Target, a permuted papain-like amidase of the YaeF/YiiX (C92) family from Thermodesulfobacteriota: MAEKQIARLPYYTARPHIKTGDAILWKGNGLISRLIRLWTPFSHASLVLRFKRHDTLQDRVFLVEALTSGLELRLLSKRLEHYNGRAYWFHIDVDEKAESAIIDYALTMCASGIPYDYGSLIKNIFGRVSADATRFFCSEFVFNTWVEAGILSMPPSGKAPRPGDIPKWVRGILTELEWHPEPE

Starting design, a 69-residue minibinder: NSLDDMDLLDILRYGTPEQREEVKQLIDKFLRILKKEIKEQKKKDPNSRAYRRLVEMYEGQEEKAKEFF

Modelled complex:
Amino acid sequence: MAEKQIARLPYYTARPHIKTGDAILWKGNGLISRLIRLWTPFSHASLVLRFKRHDTLQDRVFLVEALTSGLELRLLSKRLEHYNGRAYWFHIDVDEKAESAIIDYALTMCASGIPYDYGSLIKNIFGRVSADATRFFCSEFVFNTWVEAGILSMPPSGKAPRPGDIPKWVRGILTELEWHPEPE
Amino acid sequence: NSLDDMDLLDILRYGTPEQREEVKQLIDKFLRILKKEIKEQKKKDPNSRAYRRLVEMYEGQEEKAKEFF
């Protein structure tokens, strides 16, 4: 069976189609990420939240990311601009009810202030806090969000998925994102 | 070619003997550190998410390493 080629698109070409509930799968080039990628083809995963604006400005496309302070929102464009590695957009079909559940769950988790804090663990393992290593532990958050929204069921084993398991368990379309500054 | 830009799996498969040995030493060090941290997390809370995730990572990394050692 022939293996599919992963399409590549400039971010700003793909951006109009990136929706709440999608995931971004990352291949980090840092040593920690490269060690993780011996075990799974992506070093971490981020959940996409897309918010409409009430004015004529473009929608905001955010990632939910694990930081030492907890789960926080970051702009996808800012992450892409500064990321040492490659980024892959995993698009899934999400209906309006599931979209609402995703937003409610993700914002509640971000606003709760409960630490998604692996900072001391990462420091013990790697000698310092690593953002990529911290974000590896967030792949479970993407999975849990999809379970909460009814998109998939928990595995019987109870194991959290690795970042590379995400495209195996949910049907979607994987596209590599290229960063270029926004055209005028 | 920069070795820092190469996928570690590609180095293990196609690298020079010196390059492959360097990566094997990095993997061995990583596994030892994970094992130590697993022991510490087990003492803290053997039912914690951190403990379970470390055990899963260690077992996966160890299984993958056996393909090349």

The site on the target includes a helical stretch carrying L31, L35, L38 and W39 alongside R34 and R37, and further hydrophobic surface at L121, I125, F126, F136 and F137. N29, R86, E140 and K159 add polar groups. The binder meets it with an N-terminal loop and three helices.

Nothing here was made or measured: all structures and binding effects are predictions. Every replacement is in the binder, and each mutant is compared with the baseline, the best design so far.

## Mutant 1

Problem: What does E37N do in helix 2?

Solution: It is predicted to be deleterious. E37 lies against target L121, N124 and I125 and hydrogen-bonds to N124. The mutant cannot be placed reliably, but shorter asparagine may fail to span these residues.

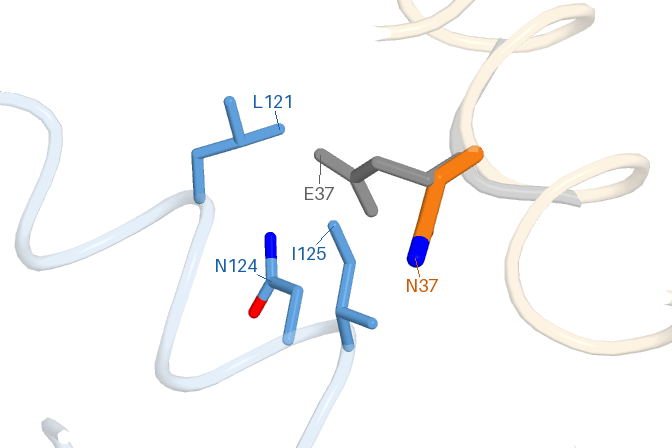
E37N overlaid on the baseline pose near target L121, N124 and I125, with the old side chain gray, the new orange and target residues blue. Only one of the repeated predictions is pictured each time, with dashes for its possible hydrogen bonds; some don't hold up in repeat predictions, and the text doesn't count them.

## Mutant 2

Problem: How does I11W+R49M+G60P fare, across helices 1 and 3?

Solution: Predicted affinity is lower, and the binding mode becomes uncertain. I11 and G60 only graze target R34 and W39, respectively, while R49 forms a salt bridge with target E140. Methionine cannot keep that bridge, and proline may disrupt helix 3, but the effects cannot be separated.

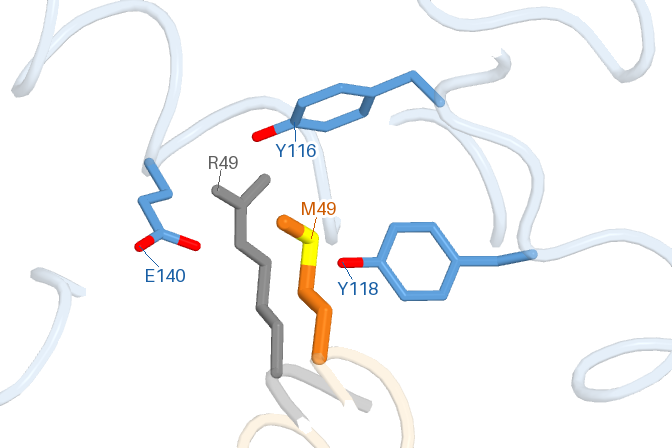
R49M overlaid on the baseline pose near target Y116, Y118 and E140.

## Mutant 3

Problem: What follows from L54E in helix 3?

Solution: A predicted loss, with no dependable model of the complex. L54 rests on target L121, so the likely cost is putting a charge into a hydrophobic contact.

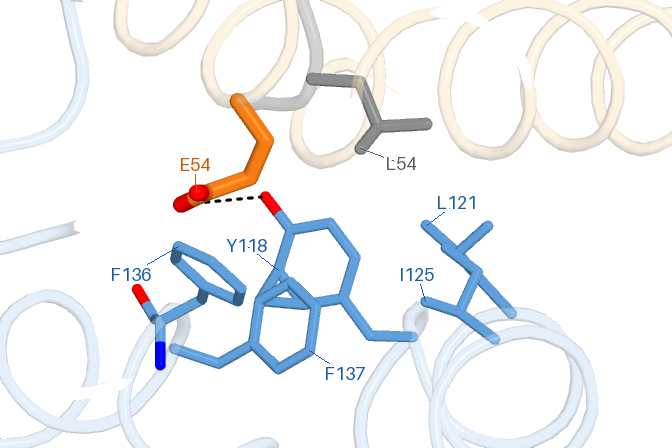
L54E with target Y118, L121, I125, F136 and F137.

## Mutant 4

Problem: What is the effect of M6Q+L8Y+G60V, in the loop and helices 1 and 3?

Solution: The combination is computed to be unfavorable, and its pose is unresolved. In the baseline, M6 makes a backbone hydrogen bond with target R34, and L8 nestles against target R34, L35 and L38. Tyrosine's hydroxyl may suit that patch poorly, or valine may crowd target W39; neither is tested alone.

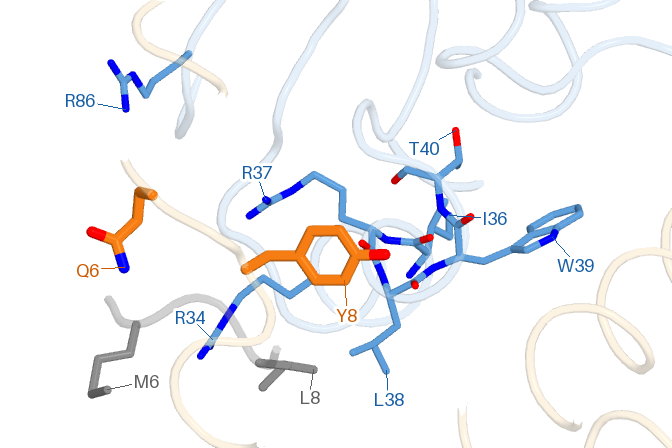
L8Y and M6Q overlaid on the baseline pose near target R34, R37, L38 and W39.

## Mutant 5

Problem: How does I33E+R53I+E56Q compare, in helices 2 and 3?

Solution: Predicted affinity is higher, and this becomes the baseline. E33 keeps the contact with target I125. I53 gives up arginine's hydrogen bond to target S139 but adds F136 to its contacts with F137 and A160, a sensible setting for a hydrophobic side chain. Q56 stays against target K159, reaches W39 and hydrogen-bonds to the A160 backbone. The credit belongs to the set.

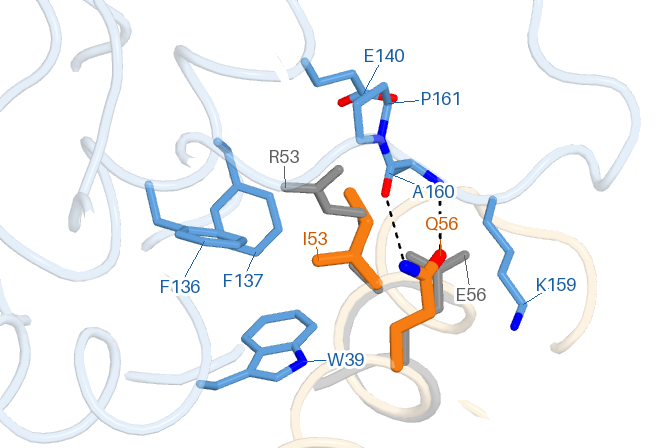
R53I and E56Q with target W39, F136, F137, K159 and A160.

## Mutant 6

Problem: What does L26W do in helix 2?

Solution: It is predicted to be neutral, so the baseline stays. Both side chains touch target L31, and the larger ring finds no additional partner.

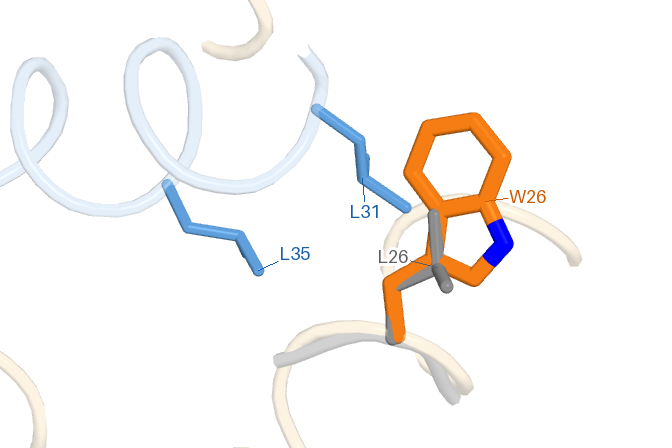
L26W with target L31 and L35.

## Mutant 7

Problem: What happens with the charge reversal E33K in helix 2?

Solution: Predicted affinity is essentially unchanged, and E33 is kept. Lysine leans on target I125 just as glutamate does, suggesting that the carbon stem matters more than the charge at its tip.

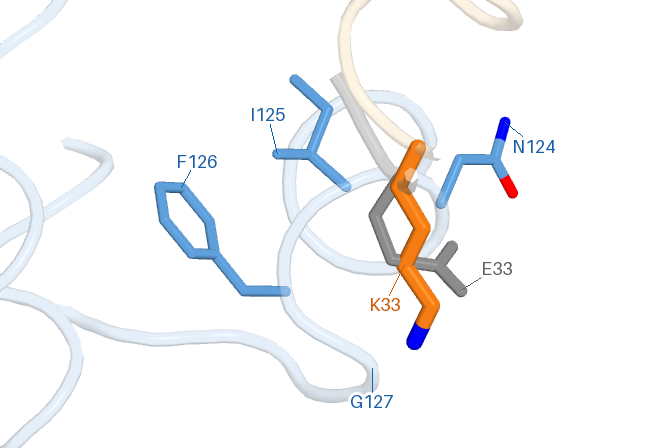
E33K with target N124, I125 and F126.

## Mutant 8

Problem: How does K64Y fare in helix 3?

Solution: This replacement is computed to be unfavorable. Tyrosine keeps lysine's contact with target L38 and adds W39, so the contacts do not account for the result.

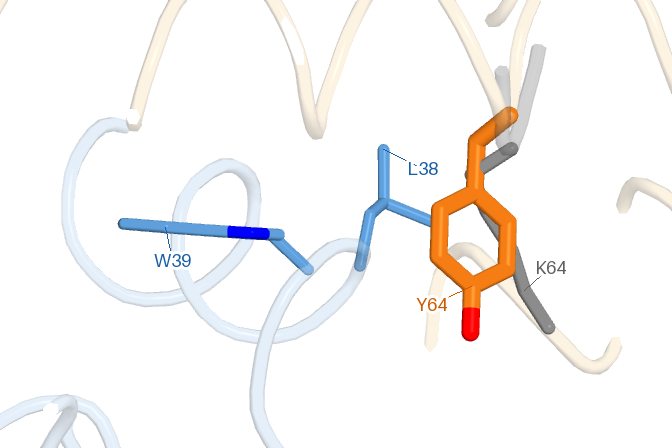
K64Y with target L38 and W39.

## Mutant 9

Problem: What comes of E37D in helix 2?

Solution: It brings a predicted loss. In this baseline, E37 lies against target L121 and I122, whereas D37 holds no lasting contact. The binder shifts, and its F30 leaves target I125. Aspartate preserves the charge, so together with E37N this points to a need for length.

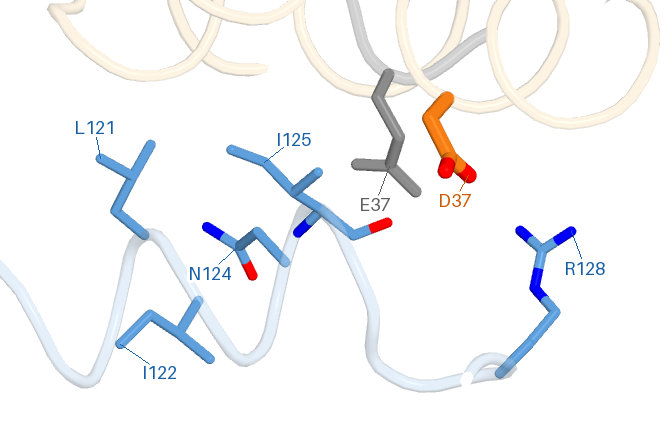
E37D with target L121, I122, N124 and I125.

## Mutant 10

Problem: What is the effect of Q61L in helix 3?

Solution: It is predicted to be beneficial and is carried forward. Q61 touches target W39 and hydrogen-bonds to the L35 backbone. Leucine forfeits that bond but sits against both L38 and W39. Covering this hydrophobic pair apparently outweighs the polar contact.

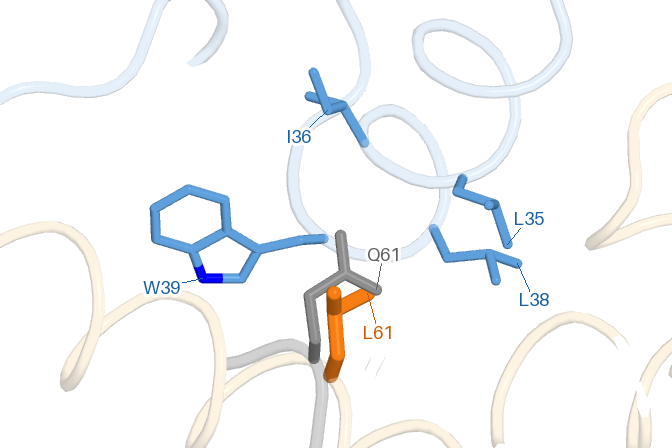
Q61L with target L35, L38 and W39.

## Mutant 11

Problem: What does D5P do in the N-terminal loop?

Solution: It gives a predicted gain and joins the baseline. D5 has no stable partner, while P5 rests on target N29 and R34. Its neighbor D4 now hydrogen-bonds to target N29 and forms a salt bridge with R86. Proline restricts the backbone, which may hold the loop in position.

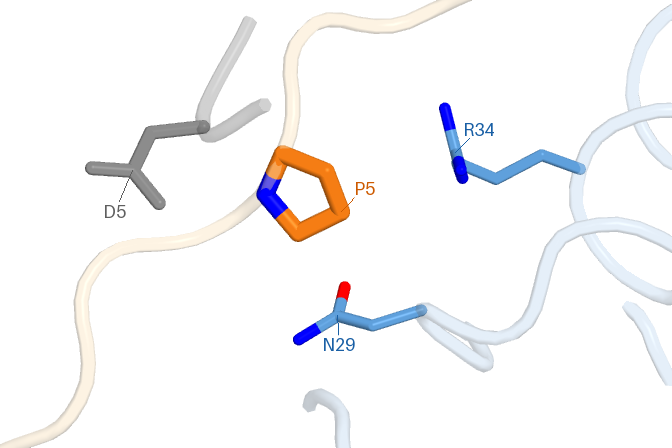
D5P with target N29 and R34.

## Mutant 12

Problem: How does L8F compare in helix 1?

Solution: The change is computed to be neutral and is not retained. Phenylalanine keeps target R34, L35 and L38 and adds L31. However, binder L26 loses L31 and binder I53 loses target A160, perhaps offsetting the addition.

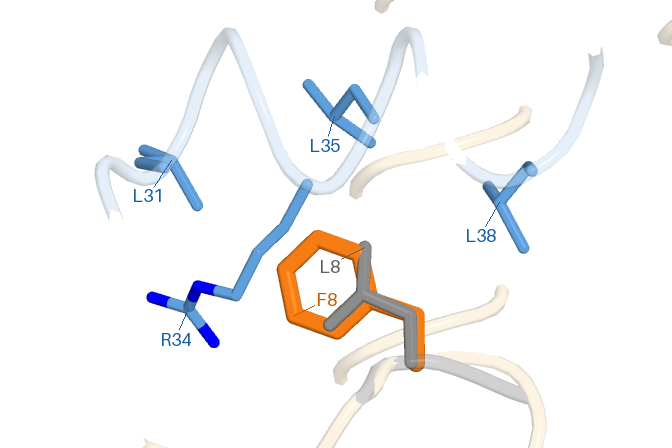
L8F with target L31, R34, L35 and L38.

## Mutant 13

Problem: What follows from L8F+R49K+G60E, in helices 1 and 3?

Solution: Predicted affinity is much lower. F8 makes the same contacts as it does alone, so suspicion falls on the other replacements. K49 keeps the salt bridge with target E140 but lacks arginine's hydrogen bonds to Y118 and the F137 backbone. E60 gains a hydrogen bond to target W39 and a salt bridge with R162, yet binder I53 loses target F136.

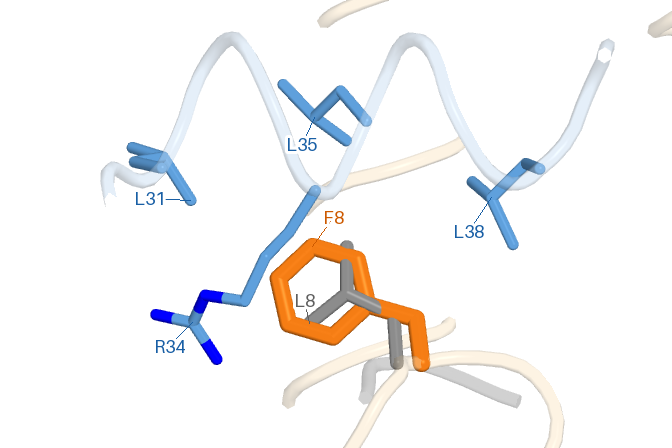
L8F, one of this mutant's replacements, with target L31, R34, L35 and L38.

## Mutant 14

Problem: How does M6K+L8F+G60E fare, in the loop and helices 1 and 3?

Solution: It is predicted to be deleterious. K6 only brushes target R34, losing the backbone hydrogen bond, while F8 again adds L31. E60 bonds with target W39, K159 and R162, but binder I53 and L61 lose target F136 and W39, respectively. Glutamate may disturb the neighboring packing. The larger drop in mutant 13 hints that R49K has its own cost, though it is never isolated.

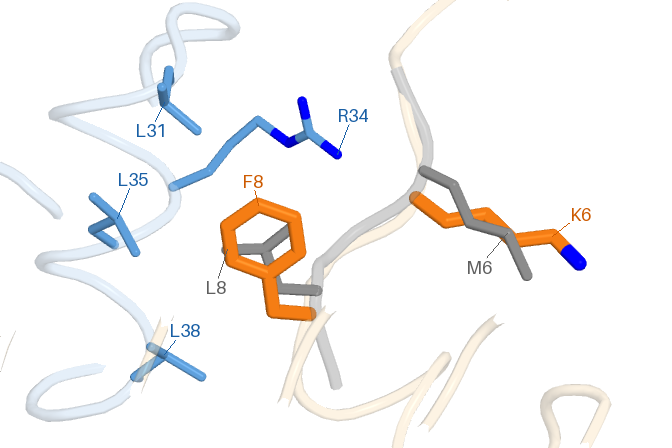
L8F and M6K with target L31, R34, L35 and L38.

## Mutant 15

Problem: What does D4Q do in the N-terminal loop?

Solution: Predicted affinity is lower. D4 hydrogen-bonds to target N29 and pairs with R86, while Q4 keeps neither contact. The negative charge probably helps secure the loop.

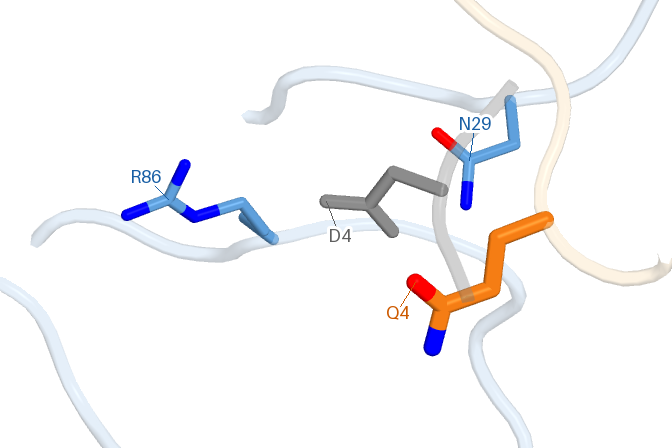
D4Q with target N29 and R86.

## The design and its lessons

The best design carries D5P+I33E+R53I+E56Q+Q61L. Its interface is modelled with confidence, and its predicted affinity is far higher than at the start.

Final sequence: NSLDPMDLLDILRYGTPEQREEVKQLIDKFLRELKKEIKEQKKKDPNSRAYRILVQMYEGLEEKAKEFF

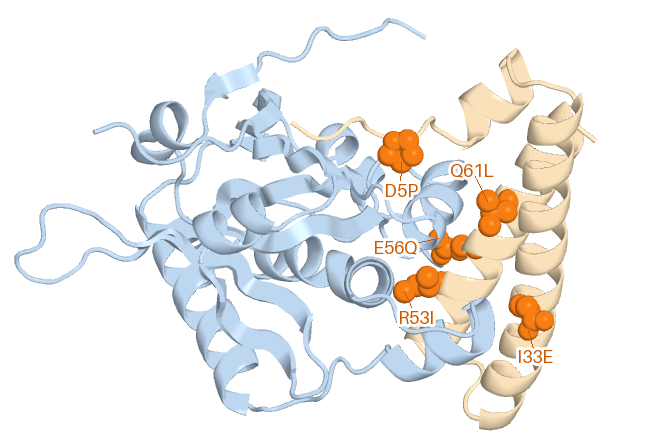
The final complex, with the target pale blue, the binder pale orange and side chains that differ from the start as orange spheres.

The predictions favor hydrophobic side chains over the target's hydrophobic surface: binder L61 on L38 and W39, and L54 on L121 and F137. Binder L8, F30 and M57 also line this surface, and I53 and Q56, introduced together, cover target F136, F137 and A160.

Among polar contacts, they favor the reach of binder E37 toward target L121, N124 and I125, and probably arginine at 49 for target E140 and Y118. In the loop, they favor proline at 5 beside aspartate at 4, which engages target N29 and R86.

Position 33 accepts either charge, and larger rings at 8 (phenylalanine) or 26 (tryptophan) bring no predicted gain. The predictions argue against shortening 37, putting glutamate at 54, neutralizing 4 or placing tyrosine at 64. Glycine is the cautious choice at 60: every mutant replacing it shows a predicted loss, although always alongside other replacements.